The target is a PpiC domain-containing protein from Nitrospinota, possibly just one domain of it: MASSRKVQIRHIVVAKEDVANLLKETIEAVSGEVPRVKMLMRLAEKYSLCKSKDEGGNLGWLDLNWEDFSPGSFSSPSQEYFTFDNHEFEAHLRAEGKRQALNKGVVYGPVETPQGRHIFMIAQENITHRL

The starting minibinder is: QKIAELARRVMEAIRKGRGSAEIRRWAKKILIMMFLALLNDDSSDDEESEADRIISMYINSVR

Co-folded model of the target and the binder:
Amino acid sequence: MASSRKVQIRHIVVAKEDVANLLKETIEAVSGEVPRVKMLMRLAEKYSLCKSKDEGGNLGWLDLNWEDFSPGSFSSPSQEYFTFDNHEFEAHLRAEGKRQALNKGVVYGPVETPQGRHIFMIAQENITHRL
Amino acid sequence: QKIAELARRVMEAIRKGRGSAEIRRWAKKILIMMFLALLNDDSSDDEESEADRIISMYINSVR
């Protein structure tokens, strides 16, 4: 019935779309899922405008298949999930997940929010199937 | 390995007003080289700082 796909999201926020595209292309030039995540983490530490830069762009975990916890925020009855640090970006991320499958090893964006232009990757995932 | 040399070429191109597409290609190459050097732990902090300065200048110049 319901399945859980928990994903750890890392992102970079920059002010200008052309800069976001440069960083995205730079990460895409690196082959392999793990090297791309490491590149994203390094670029986030150096250039991101978000406070998540101090953790390599880490925004925490999100359940992509679970559309809603009570009242429209991402939360769990257990404390298995981290609170996602950017609710506006979370909405864009969930909309993107409905538009296309989000996969590890792929760099997504730019996504515009008032914070700036976001590029992001799924750094880790945990898939749990429920009856 | 020669990140400082590449950074100097980017600075020269910016000072000469060369096309942004050319400068962008060099900036991308610098970023990739910095990352590969970090993976192999063979870059110095001085080279990294100089490259960071150049990349930051380019980032601030983009519209």

All structures and binding outcomes here come from computed models of the complex, not from measurements.

The first candidate changes the binder's phenylalanine 35 to aspartate, in helix 2, and isoleucine 59 to methionine, in helix 3. Predicted binding is weaker than for the starting design, which remains the parent sequence. Neither design is placed reliably on the target, so contacts cannot explain the difference.

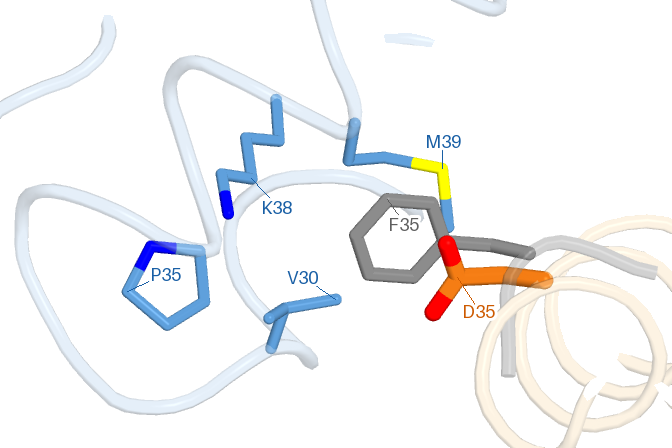
Phenylalanine 35 to aspartate, with the old side chain in gray, the new one in orange, and target Val30, Pro35, Lys38 and Met39 in blue. Each close-up shows one of several predicted models, with close polar atoms joined by dashes; the description keeps to bonds found in a majority of the models.

With lysine 28 to asparagine in helix 2 and aspartate 52 to asparagine in helix 3, the modelled interaction gets weaker. Both substitutions remove a charge, but the binder's position is too uncertain to identify any lost partners.

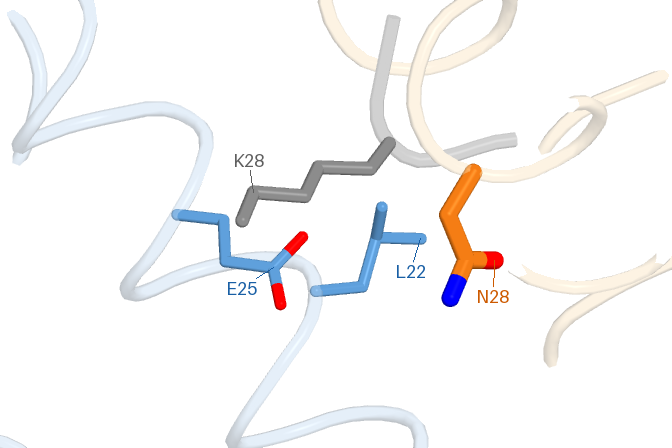
Lysine 28 to asparagine near target Leu22 and Glu25, with the parent superimposed on the candidate's pose.

Next come arginine 24 to glutamate and phenylalanine 35 to histidine, both in helix 2. This candidate is predicted to bind worse. It reverses a charge and makes a ring more polar, again without a dependable placement to interpret.

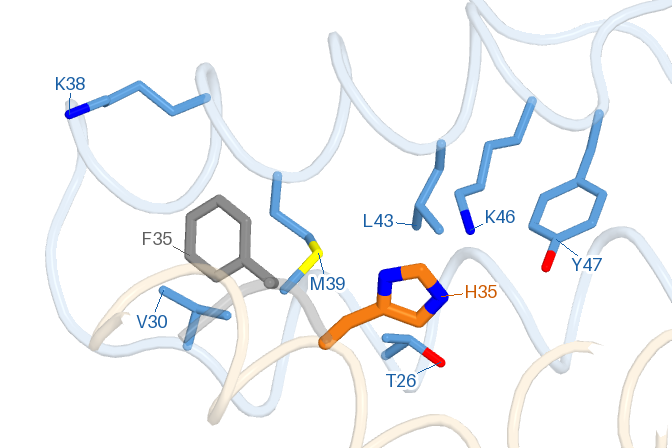
Phenylalanine 35 to histidine, with target residues including Val30, Met39 and Leu43.

Pairing leucine 31 to threonine, in helix 2, with aspartate 52 to histidine makes predicted binding weaker. The docking remains unresolved and offers no explanation, and the parent sequence is unchanged.

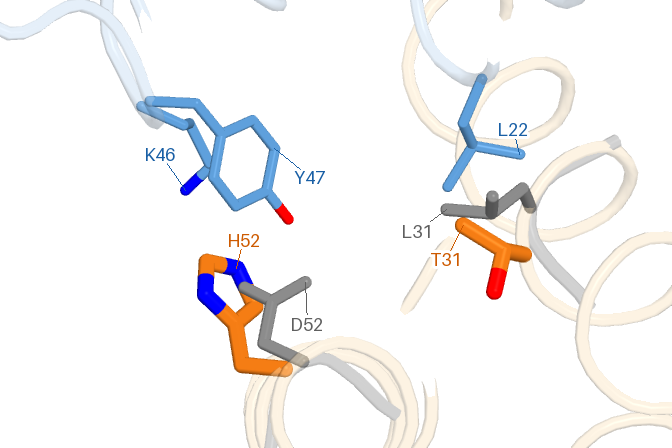
Leucine 31 to threonine and aspartate 52 to histidine near target Leu22, Lys46 and Tyr47, with the parent overlaid on the candidate's pose.

Another candidate carries leucine 38 to glutamate in helix 2 and arginine 63 to proline at the tail's end. The modelled interaction gets much stronger. The binder now adopts a well-defined position, with its Glu38 forming a salt bridge to target Arg42 and its Pro63 grazing target Lys16. The charge pair, which leucine cannot make, is the likelier cause, though the substitutions are not tested separately. Both enter the parent sequence.

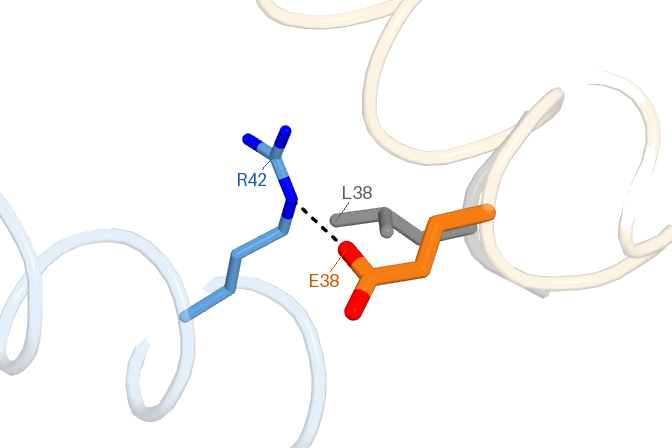
Leucine 38 to glutamate beside target Arg42.

With glutamate 12 to arginine in helix 1 and lysine 28 to alanine, predicted binding is much weaker. Binder position 12 has no lasting target contact in either form. Binder Lys28 lies against target Glu25 and Thr26 and pairs with the glutamate's charge, whereas alanine reaches only Thr26. The lost salt bridge may contribute, but so may an indirect effect of the charge reversal at 12.

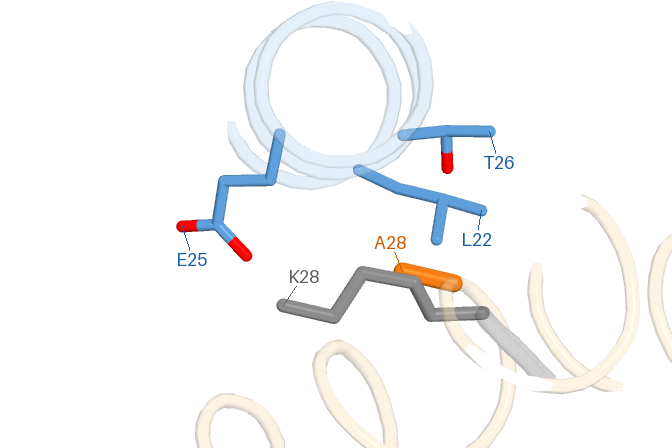
Lysine 28 to alanine, with target Leu22, Glu25 and Thr26.

Changing glutamate 48 to glutamine in helix 3 and valine 62 to tryptophan in the tail gives a candidate predicted to bind worse. Neutral glutamine gives up the salt bridges to target Arg42 and Lys46. The bulky tryptophan still meets target Val19 but shifts from Lys16 to Asp18, and the backbone hydrogen bonds linking binder positions 60 and 62 to Lys16 disappear. Either loss could matter.

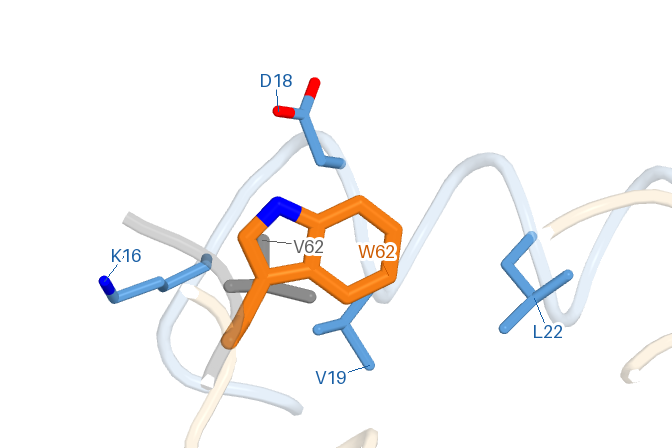
Valine 62 to tryptophan among target Lys16, Asp18, Val19 and Leu22.

The next substitutions are leucine 31 to lysine and, in helix 3, asparagine 60 to glutamate. The modelled interaction gets much weaker, and the binder loses its defined position. In the parent sequence, Leu31 rests on target Thr26 and Tyr47, while Asn60 has a backbone hydrogen bond to target Lys16. Putting a charge where leucine is packed is plausibly costly, because charged groups resist leaving water.

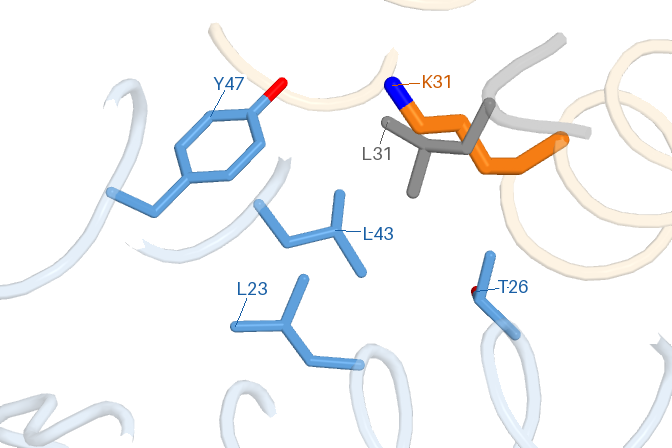
Leucine 31 to lysine, with target Leu23, Thr26, Leu43 and Tyr47.

Arginine 24 to methionine, together with glutamate 38 to aspartate, leaves predicted binding weaker. Methionine keeps the contact with target Leu22 and adds Asp18, but cannot replace arginine's salt bridge to target Glu25. Binder Asp38 still pairs with target Arg42, so the lost charge at 24 is a reasonable suspect, although binder Asn60 and Val62 also lose their hydrogen bonds to target Lys16.

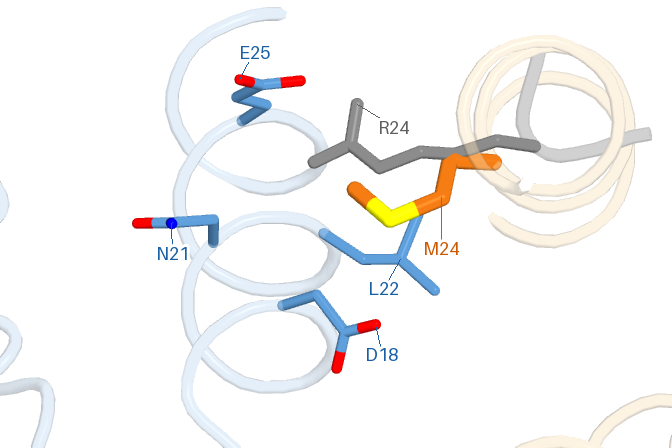
Arginine 24 to methionine near target Asp18, Asn21, Leu22 and Glu25.

A candidate combining phenylalanine 35 to leucine with glutamate 38 to aspartate is predicted to bind worse. The phenylalanine ring spans target Val30, Lys38, Met39 and Arg42, while the smaller leucine gives up the first two and picks up Leu43. The salt bridge from binder position 38 survives, and binder Ile32 and Leu36 gain packing. The ring may fill this site better, but the shorter acid at 38, shared with the previous candidate, could also be responsible.

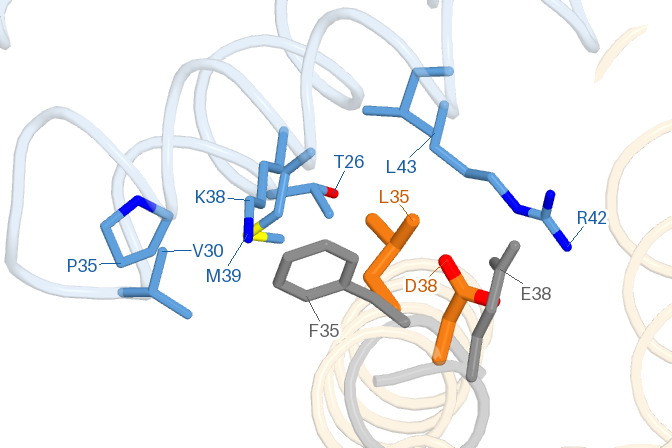
Phenylalanine 35 to leucine and glutamate 38 to aspartate, with target residues including Val30, Met39, Arg42 and Leu43.

With phenylalanine 35 to isoleucine and, in helix 3, tyrosine 58 to phenylalanine, predicted binding is much weaker. No reliable docking remains. Binder Tyr58, which leans on target Leu22 in the parent sequence, loses only a hydroxyl, whereas position 35 loses its broad ring. Every replacement of Phe35 has accompanied a decline, suggesting that the ring matters, although none is tested alone.

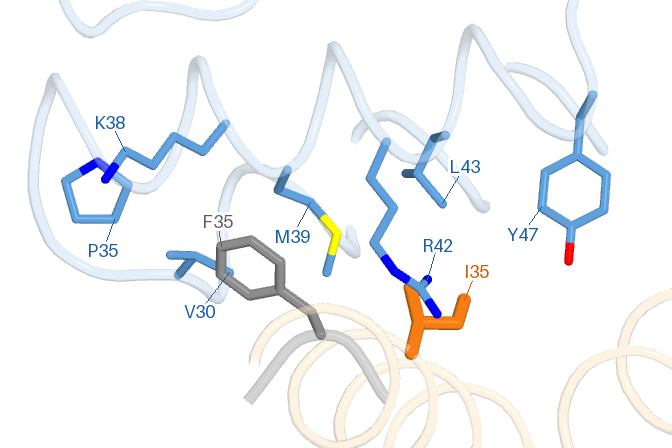
Phenylalanine 35 to isoleucine near target Val30, Lys38, Met39 and Arg42, with the candidate superimposed on the parent's pose.

Lysine 28 to threonine and isoleucine 32 to valine follow, both in helix 2. The modelled interaction gets stronger. Binder Thr28 stays against target Thr26 without bridging to Glu25, so that salt bridge appears dispensable. Binder Val32, like isoleucine, only brushes target Thr26, Ala29 and Met39. The benefit may arise nearby, where binder Ser20 gains a hydrogen bond and Arg24 a salt bridge to target Asp18. Some contacts lapse, including binder Asn60's hydrogen bond to target Lys16. Both substitutions are carried forward.

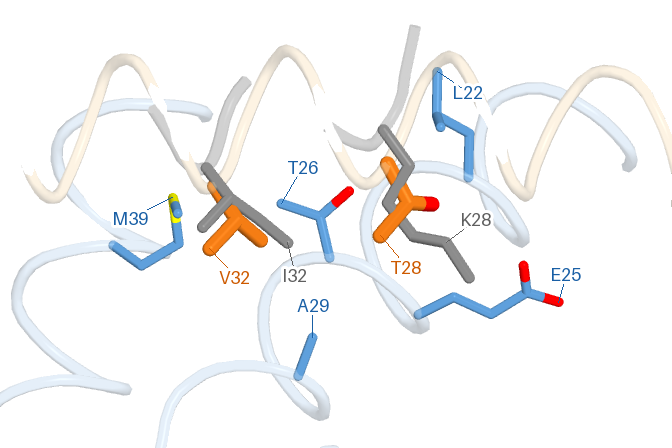
Lysine 28 to threonine and isoleucine 32 to valine, with target Leu22, Glu25, Thr26, Ala29 and Met39.

From this new parent sequence, threonine 28 to arginine with proline 63 to tyrosine is predicted to bind much worse. Arginine restores the salt bridge to target Glu25, but binder Arg24 stops packing there, Ser20 loses target Asp18, and Leu31 loses target Leu43. Binder Tyr63 merely skims target Lys16. A long side chain at 28 may disturb its neighbours by more than its charge pair repays.

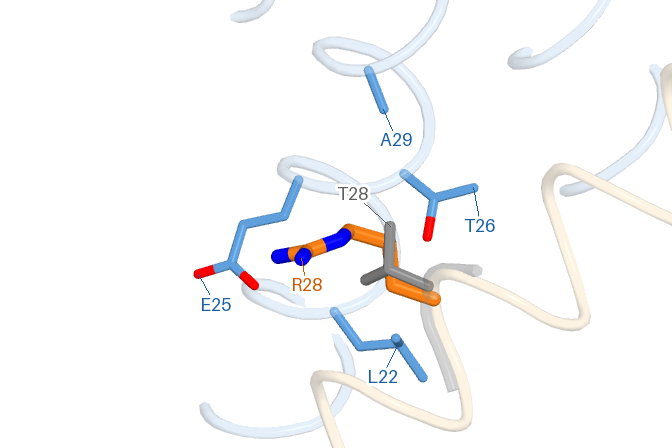
Threonine 28 to arginine beside target Leu22, Glu25, Thr26 and Ala29.

When valine 32 to phenylalanine accompanies valine 62 to tyrosine, the modelled interaction gets much weaker. The binder can no longer be placed with confidence. Its Val32 sits just off target Thr26, Ala29 and Met39 in the parent sequence, and its Val62 fits against target Lys16 and Asp18, so large rings may crowd either site.

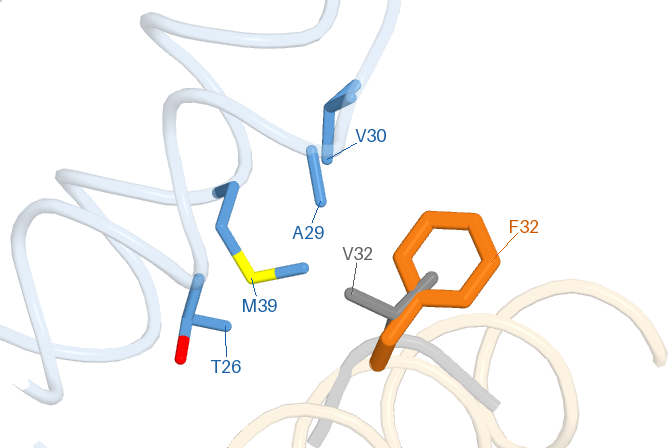
Valine 32 to phenylalanine, with target Thr26, Ala29, Val30 and Met39.

Alanine 27 to leucine, in helix 2, is paired with aspartate 52 to asparagine. Predicted binding is much weaker. Binder position 27 contacts target Leu22 either way, but at 52 a salt bridge to target Lys46 becomes a hydrogen bond from a neutral amide, which probably attracts lysine less. Binder Ser20, Arg24 and Leu31 also lose contacts.

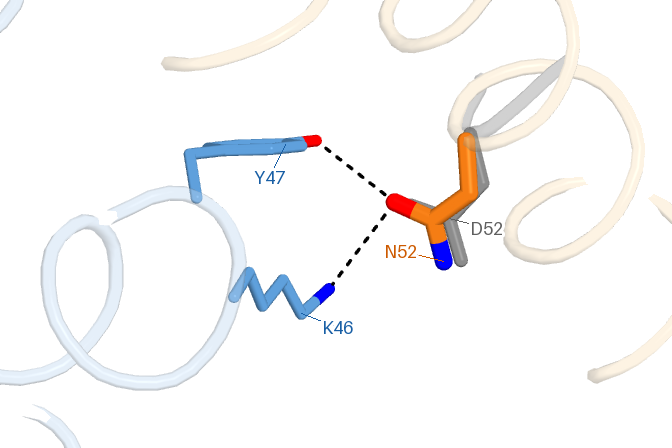
Aspartate 52 to asparagine near target Lys46 and Tyr47.

Alanine 27 to leucine is then paired with asparagine 60 to aspartate. This candidate is predicted to bind better, and both substitutions are kept. Binder Leu27 offers target Leu22 a larger nonpolar surface, and binder Thr28 gains a hydrogen bond to target Thr26. Binder Asp60 hardly reaches target Lys16, though their opposite charges may help. Since Leu27 appears in both candidates, the previous decline probably reflects neutralizing Asp52.

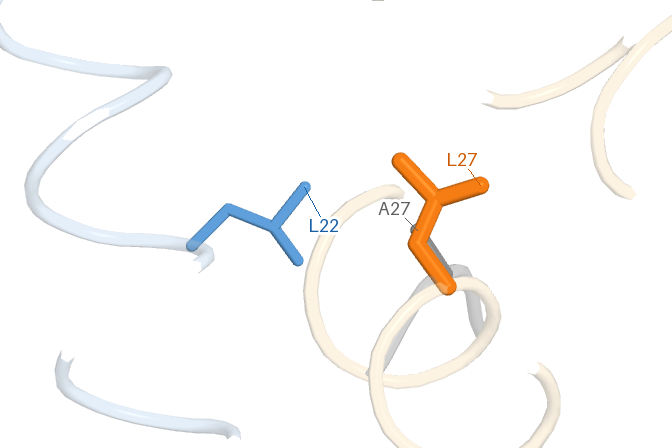
Alanine 27 to leucine beside target Leu22.

The best design overall carries Leu27, Thr28, Val32, Glu38, Asp60 and Pro63, has a confidently modelled interface, and is predicted to bind much better than the start: QKIAELARRVMEAIRKGRGSAEIRRWLTKILVMMFLAELNDDSSDDEESEADRIISMYIDSVP

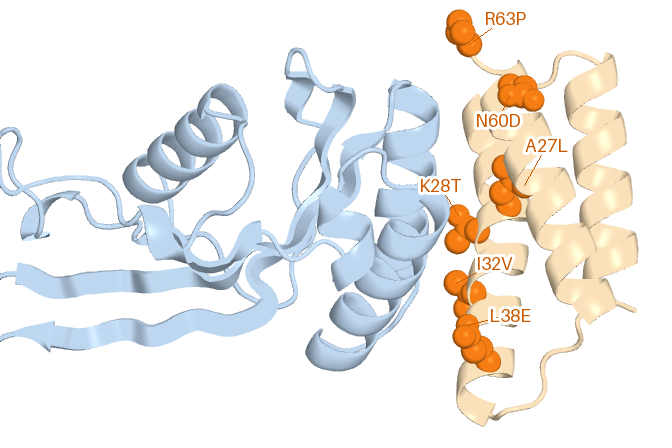
The final complex, with the target in pale blue, the binder in pale orange, and side chains that differ from the start as orange spheres.

Against this target, the predictions favor a largely nonpolar centre flanked by complementary charges. On binder helix 2, that means leucines at 27 and 31 against target Leu22, a compact threonine at 28 bonding to target Thr26, and phenylalanine at 35 over target Val30 and Met39. Binder Ile55, Tyr58 and Ile59 extend the packing across target Val19, Leu22 and Tyr47, while binder Ile59 and Val62 make backbone hydrogen bonds to target Lys16. On one flank, binder Ser20 and Arg24 serve the target's acidic patch of Asp18 and Glu25. On the other, binder Glu38 meets target Arg42, and binder Glu48 and Asp52 meet target Lys46. Although paired substitutions leave individual effects uncertain, the predictions argue against neutralizing these binder charges, replacing Phe35, putting a charge at 31 or arginine at 28, and adding bulky rings at 32 or 62.